Fitting a nanobody to a bacterial N-acetyltransferase

The site on this N-acetyltransferase from an Anaerolineae bacterium posed a mixed chemical problem. Its strands, loops and helices placed aromatic and aliphatic side chains beside polar amides and charged groups. A binder to such a surface must cover the nonpolar parts while finding partners for any polar groups it takes out of water.

Target sequence: MNFDANELEVINNTEAQRFEIHLGDDLAVLEYMNFGSNIAYTHTEVPPAYEGKGVGARLAHAALEYAKEQGLKVNPVCPYVKSYLRRHPEYESIIWGN

Starting nanobody: DVQLVESGGGLVQAGGSLRVSCAASGRTSGIYEMGWFRQAPGKEREFVAAIVWSSDETYYADSVKGRFTISRDSAKNTVYLQMNSLKPEDTAVYYCAAMVAADDNDDDWRFSDIYWGQGTQVTVSS

Residues were numbered sequentially along each chain, not by an antibody scheme. All structures and outcomes were computed predictions, and none was tested by experiment. In each round, a script made replacements in the parent sequence, meaning the best design so far.

1. The interaction made by the Tyr59Lys and Ala97Asp variant was predicted to lose much of the starting design's strength. Binder Tyr59, in CDR2, had lain against target Gly36 and Ser37, and Ala97, in CDR3, against target Phe35. The variant could not be placed reliably on the target. A carboxylate facing a phenyl ring was a plausible cost, but the two replacements were not separated. Both were dropped.

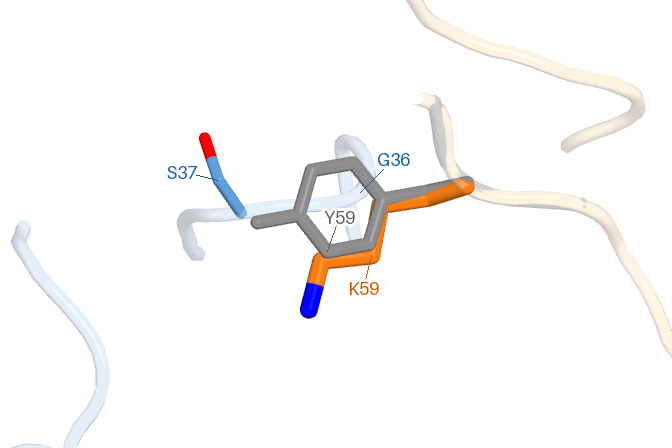
Tyr59Lys laid onto the earlier design's pose, with the old side chain gray, the new one orange, and target Gly36 and Ser37 blue. In every panel, a dashed line is a polar contact in that particular model; some don't hold up in repeat predictions, and the text doesn't count them.

2. Predicted affinity after Gly35Lys and Ile114Leu was sharply reduced. Binder Gly35, in CDR1, had only grazed target Phe35, while Ile114, in CDR3, rested on target Val77. No dependable binding arrangement emerged. A long, charged lysine may not have fitted where glycine had sat, and the parent sequence stood.

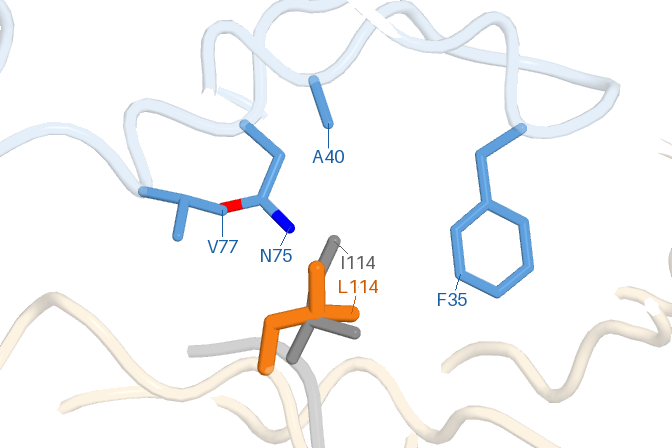
Ile114Leu laid onto the earlier design's pose, near target Phe35, Ala40, Asn75 and Val77.

3. The thing to know about Met99Leu and Trp109Pro, both in CDR3, was that they strengthened the modelled interaction. Leu99 kept methionine's contacts with target Phe35 and Asn75 but left Asn38, and position 109 made no steady contact before or after. Binder Ser112 gained backbone hydrogen bonds with target Pro76 and Lys82, suggesting a better seated loop, to which either replacement could have contributed. Both entered the parent sequence.

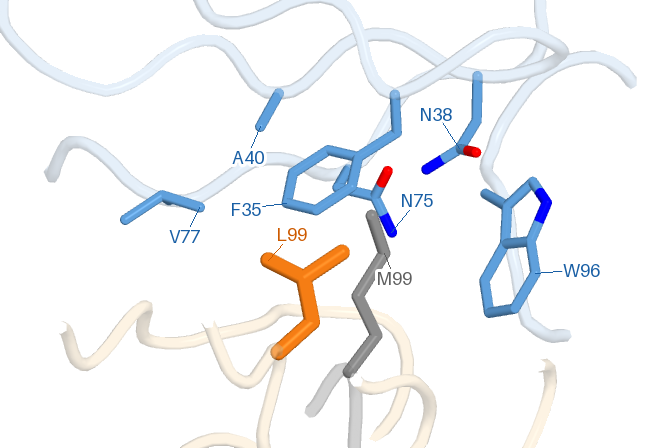
Met99Leu among target residues including Phe35, Asn38 and Asn75.

4. The binder was altered by Val52Arg and Arg110Pro, and its predicted grip loosened. In CDR2, Arg52 stayed on target Trp96 and added a hydrogen bond to Ser37. In CDR3, Pro110 touched target Gly97, giving up arginine's salt bridge to Glu92 and contact with Ile95. Binder Pro109 moved against those two residues, but Ser112 lost both backbone bonds, so the loop had probably shifted. Neither replacement was kept.

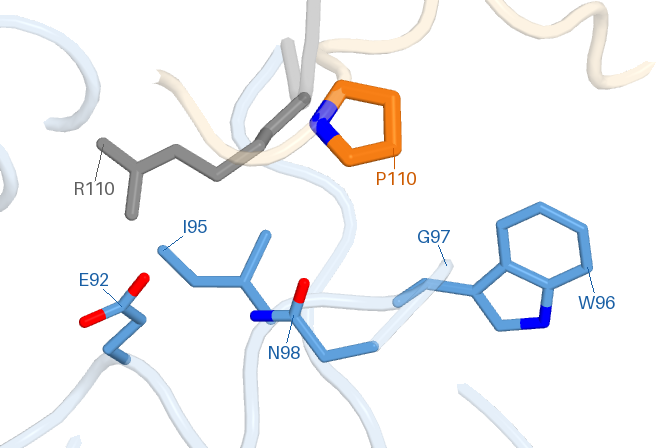
Arg110Pro near target Glu92, Ile95 and Gly97.

5. Under Tyr32Phe, the computed interface became neither appreciably stronger nor weaker. This CDR1 ring lay on target Trp96 with or without its hydroxyl, suggesting that the ring supplied the useful contact. Binder Ser112 lost its backbone bond to target Lys82 at no evident cost. The parent sequence retained tyrosine.

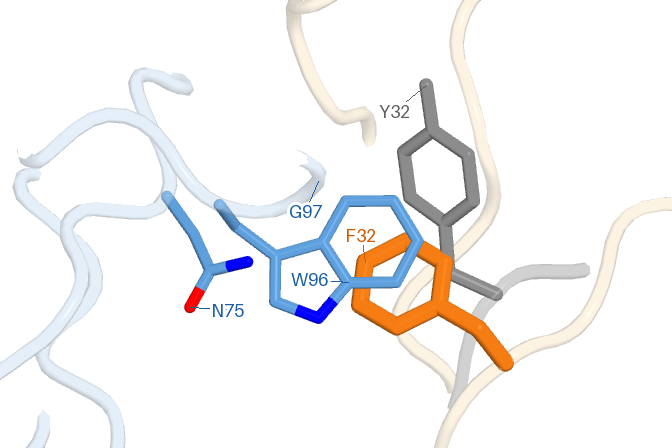
Tyr32Phe beside target Asn75, Trp96 and Gly97.

6. Swapped into the parent sequence, Arg110Ser and Asp113Gly severely impaired predicted binding. They removed two CDR3 salt bridges at once, from binder Arg110 to target Glu92 and from binder Asp113 to target Lys82. The resulting complex was too uncertain to interpret, and the loss could not be assigned to either bridge. The pair was discarded.

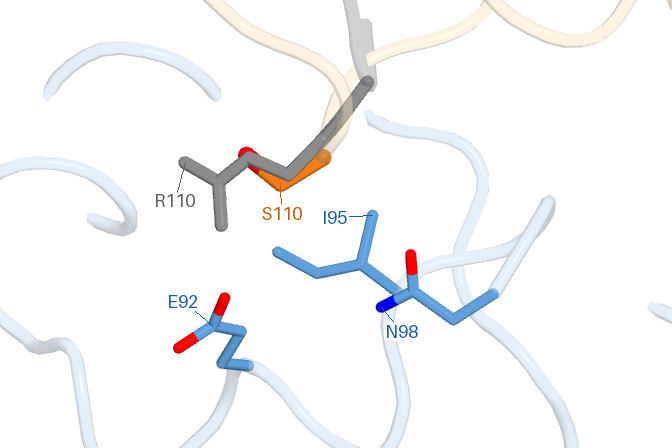
Arg110Ser with target Glu92, Ile95 and Asn98.

7. The Ala50Leu and Ala102Asp variant lost predicted binding strength against the parent sequence. Binder Ala50, in CDR2, had brushed target Phe35, and Ala102, in CDR3, had just reached target Lys82. Leucine may have crowded the phenyl ring, although without a trustworthy model of the complex this remained a guess. Both alanines stayed.

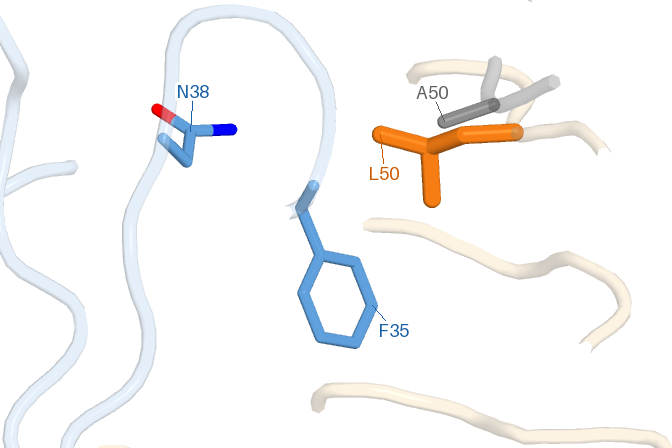
Ala50Leu next to target Phe35 and Asn38.

8. Affinity after Ala50Pro and Arg110Lys was predicted to fall steeply. Proline might have distorted the binder strand near target Phe35, while lysine kept the charge but not the flat guanidinium of an arginine that had met target Glu92 and Ile95. No reliable placement was available to distinguish these explanations, and the variant was set aside.

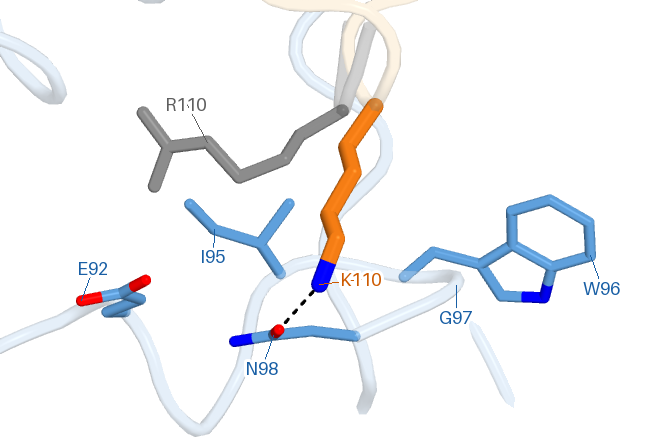
Arg110Lys alongside target Glu92, Ile95 and Trp96.

9. The point about Leu99Asp and Asp106Tyr was that they greatly weakened the modelled interaction. Binder Leu99 had covered target Phe35 and Asn75, whereas Asp106, also in CDR3, scarcely reached target Arg86. The variant's position was uncertain, but burying a charge at 99 seemed the likelier liability. The parent sequence was unchanged.

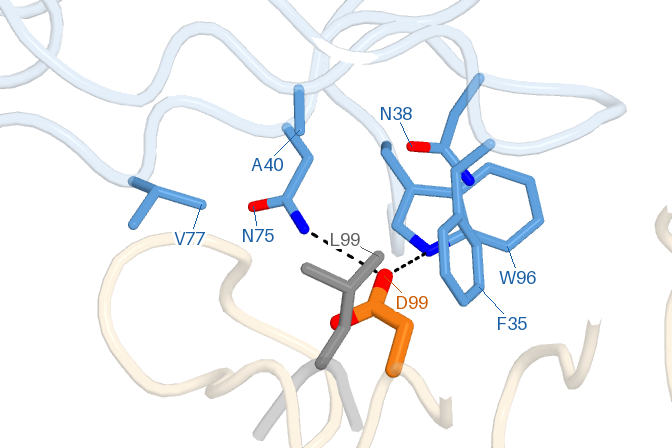
Leu99Asp amid target residues including Phe35, Asn75 and Val77.

10. The binder was altered by Tyr59Asn and Ile114Leu, and its computed grip tightened. Position 59 moved its contact from target Ser37 to Gly36, and Leu114 held target Val77 while leaving Phe35. These small shifts did not explain the gain. Since Leu114 was tolerated here, Gly35Lys became the likelier cause of the loss in round 2. Both new replacements were carried forward.

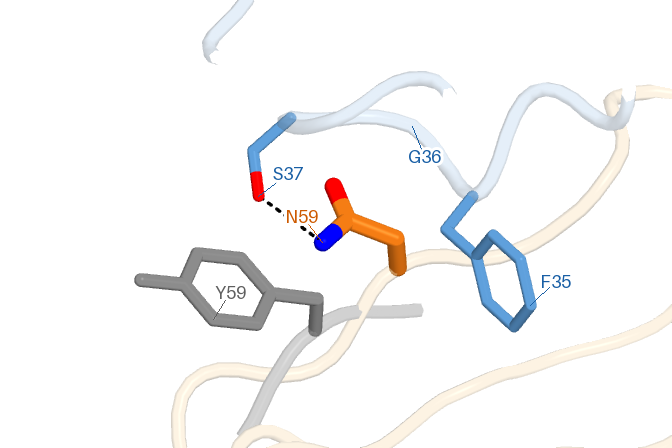
Tyr59Asn at target Phe35, Gly36 and Ser37.

11. Under Tyr32Phe and Leu99Phe, the predicted interface became weaker. Binder Phe32 remained on target Trp96, and Phe99 reached target Ala40 in addition to Phe35 and Asn75, but binder Ser112 lost its backbone pairing with target Pro76. Because Tyr32Phe alone had been neutral, the bulkier ring at 99 was the more probable cause. The pair was not adopted.

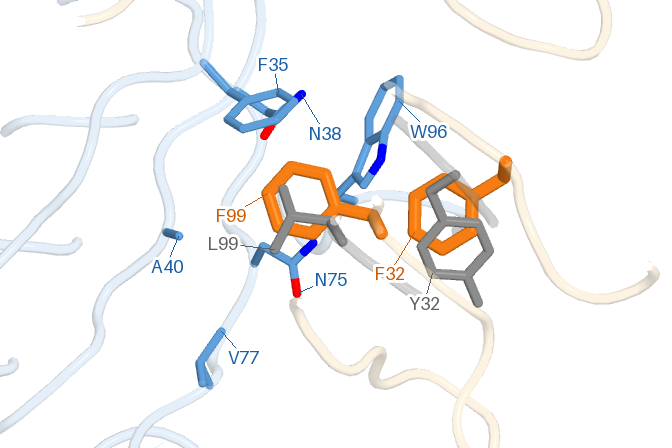
Leu99Phe and Tyr32Phe with target Phe35, Ala40, Asn75 and Trp96.

12. Introduced into the parent sequence, Phe111Leu and Ser112Gly badly impaired modelled binding. In CDR3, Phe111 had spanned target Pro76, Lys82, Leu85 and Arg86, and leucine no longer reached Arg86. Gly112 lost serine's hydrogen bonds to target Asn75 and Pro76, and the bridge from binder Arg110 to target Glu92 also vanished. Reduced packing and a looser backbone could both have contributed. Neither replacement survived.

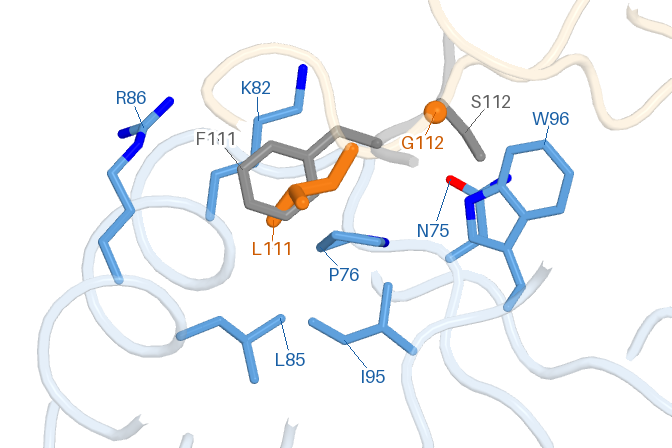
Phe111Leu and Ser112Gly against target Asn75, Pro76, Lys82, Leu85 and Arg86.

13. The interaction made by the Asn59Tyr and Leu99Met variant, which restored two starting residues, lost predicted strength. Tyr59 touched target Gly36 and Ser37, and Met99 matched leucine's contacts, yet binder Ser112 again lost its backbone pairing with target Pro76. Taken with rounds 3 and 11, this suggested that leucine at 99 helped to position that stretch of loop. Asn59 and Leu99 stayed.

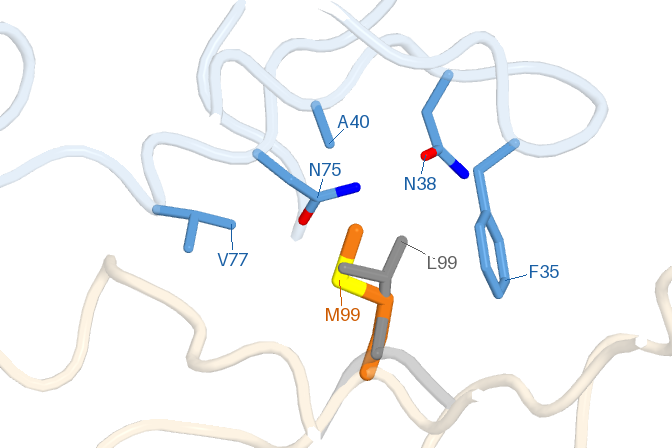
Leu99Met near target Phe35, Asn75 and Val77.

14. Computed affinity after Asn59Ile and Asp106His was reduced. Ile59 still met target Gly36, His106 lost aspartate's faint contact with target Arg86, and binder Arg110 left target Ile95. A nonpolar residue beside a polar loop, or the loss of negative charge near arginine, might have been responsible, but the contacts did not settle it. Both replacements were dropped.

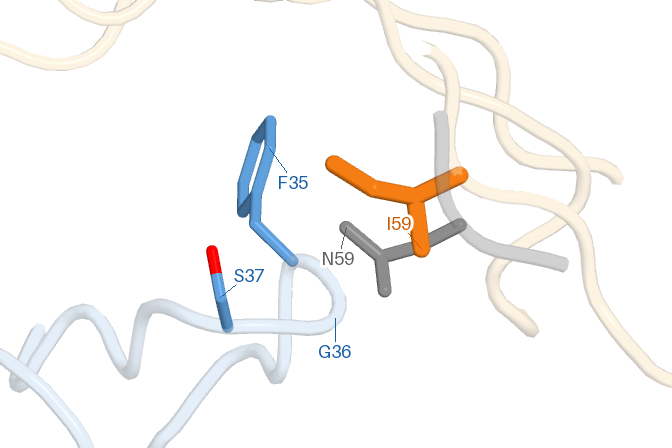
Asn59Ile beside target Phe35, Gly36 and Ser37.

15. The thing to know about Tyr32Phe and Ala102Thr was that they strengthened the predicted interaction. Phe32 preserved the contact with target Trp96, while Thr102 made a hydrogen bond to target Lys82 where alanine had no steady partner. That bond was a plausible source of the gain, given round 5, although threonine was never tried alone. Both joined the parent sequence.

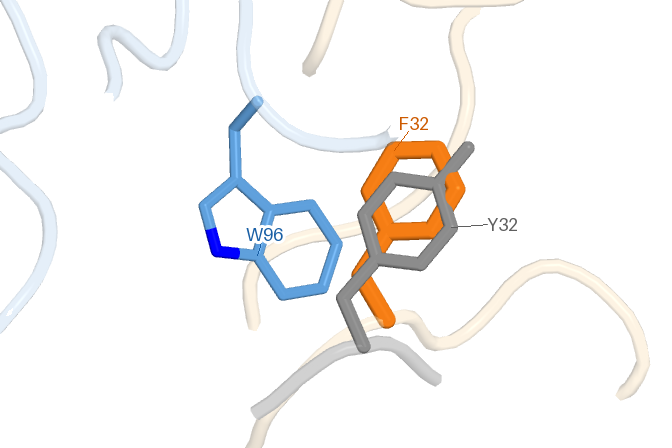
Tyr32Phe against target Trp96.

16. The binder was altered by Leu99Ala and Asp107Glu, and its modelled grip loosened greatly. Ala99 touched target Trp96 in place of Phe35 and Asn75, and Glu107, in CDR3, only skimmed target Arg86. Binder Thr102 lost its bond to target Lys82, and binder Ser112 lost both backbone bonds. Alanine was probably too small to support the loop, and the variant was discarded.

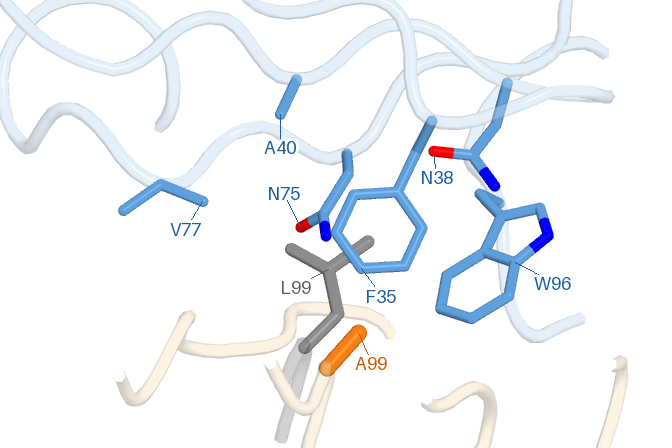
Leu99Ala among target residues including Phe35, Asn75 and Trp96.

17. Under Asp107Tyr and Arg110Met, the computed interface became much weaker. In this parent sequence, Arg110 lay against target Gly97 and Asn98 and no longer bridged to Glu92. Methionine went to target Trp96 instead, while position 107 had no steady contact. Binder Arg45, Phe47 and Val52 lost their respective contacts with target Gln17, Phe35 and Trp96. Others appeared, including a salt bridge from binder Glu44 to target Arg18, suggesting a broad shift of the nanobody. The parent sequence stood.

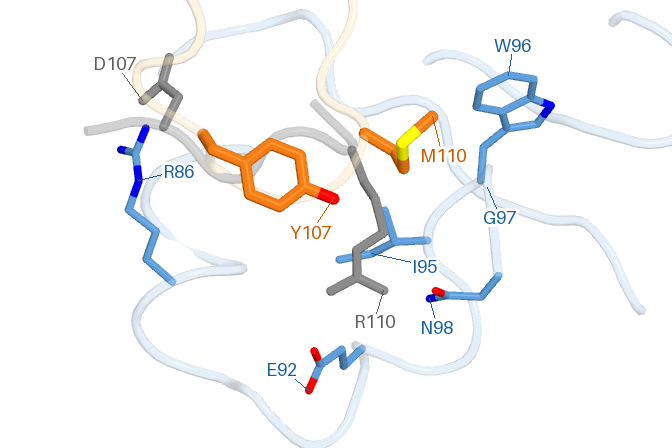
Arg110Met and Asp107Tyr near target Arg86, Trp96, Gly97 and Asn98.

18. Swapped into the parent sequence, Asp107Met and Arg110Leu impaired predicted binding. Leu110 kept target Gly97 but lost Asn98, and Met107 found no steady partner. Two charged residues had thus become hydrophobic without gaining contacts, which may have left them unfavorably exposed. Neither was retained.

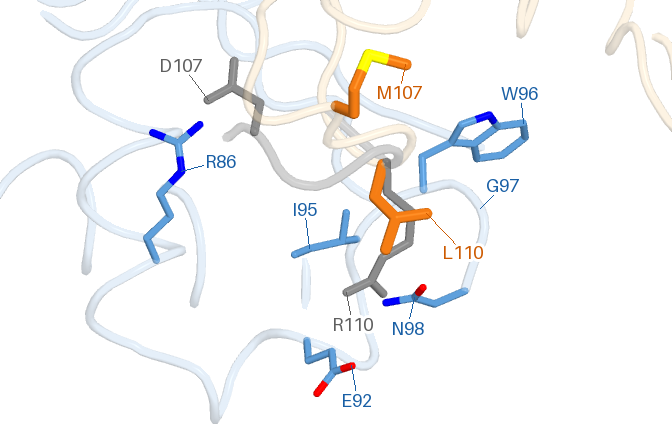
Arg110Leu and Asp107Met with target Arg86, Gly97 and Asn98.

19. The interaction made by the Arg110Gly variant gained predicted strength over the parent sequence. Glycine gave up the packing against target Gly97 and Asn98 and came only lightly near Asn75, Pro76, Ile95 and Trp96. Direct contacts did not explain the result, but removing the side chain may have let the neighboring binder Phe111 and Ser112 settle with less strain. The replacement was kept.

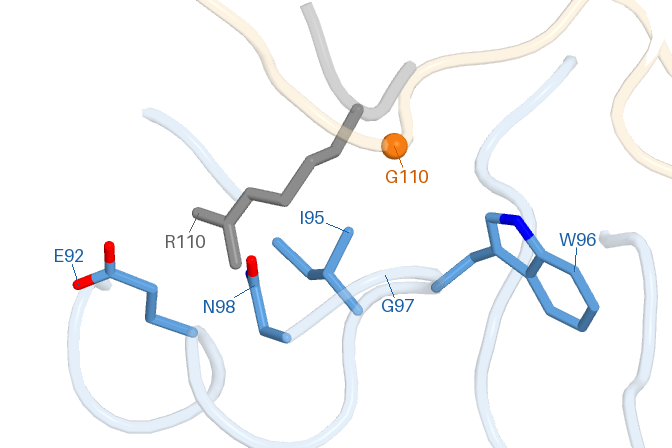
Arg110Gly beside target Ile95, Trp96, Gly97 and Asn98.

The best design was that of round 19. It carried Tyr32Phe, Tyr59Asn, Met99Leu, Ala102Thr, Trp109Pro, Arg110Gly and Ile114Leu, and was predicted to bind far better than the start, with a confidently modelled interface.

Final sequence: DVQLVESGGGLVQAGGSLRVSCAASGRTSGIFEMGWFRQAPGKEREFVAAIVWSSDETNYADSVKGRFTISRDSAKNTVYLQMNSLKPEDTAVYYCAALVATDDNDDDPGFSDLYWGQGTQVTVSS

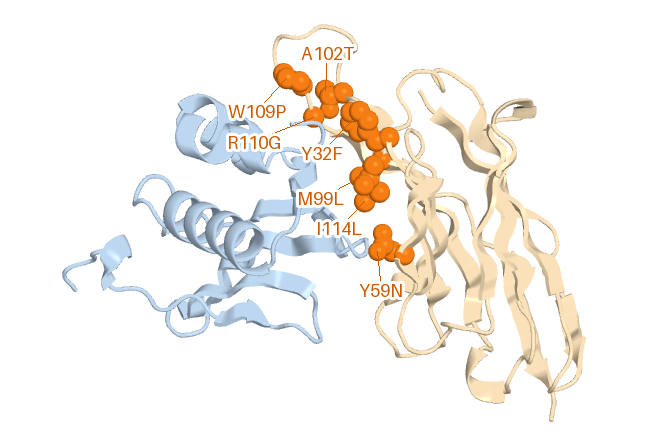
The whole final complex, with the target pale blue, the binder pale orange, and side chains that differ from the start as orange spheres.

The predictions favored a close nonpolar fit around target Phe35, provided by binder Phe37, Phe47 and Leu99, with binder Glu33 alongside and hydrogen bonded to target Asn38. Leucine was the preferred residue at 99, although every alternative came with a second replacement. Further packing placed binder Phe32 and Val52 on target Trp96, Leu114 on target Val77, and Phe37 and Trp116 on target Met33. Either tyrosine or phenylalanine served at 32, and the best design offered target Gly36 and Ser37 a small polar asparagine at 59.

At the target helix bearing Lys82 and Arg86, the predictions favored an aromatic Phe111 surrounded by polar partners. Binder Asp108 paired with target Arg86, Asp113 and Thr102 with target Lys82, and Ser112 with target Asn75 and the backbone of Pro76. Position 110 fared best as glycine, despite its early salt bridge.

The predictions disfavored variants that put charge near target Phe35 through binder positions 35, 97 or 99, placed leucine or proline at 50, trimmed Phe111 and Ser112, or removed the aspartates at 106, 107 or 113. Each of these cautions rested on paired replacements, so none established the cost of a single residue.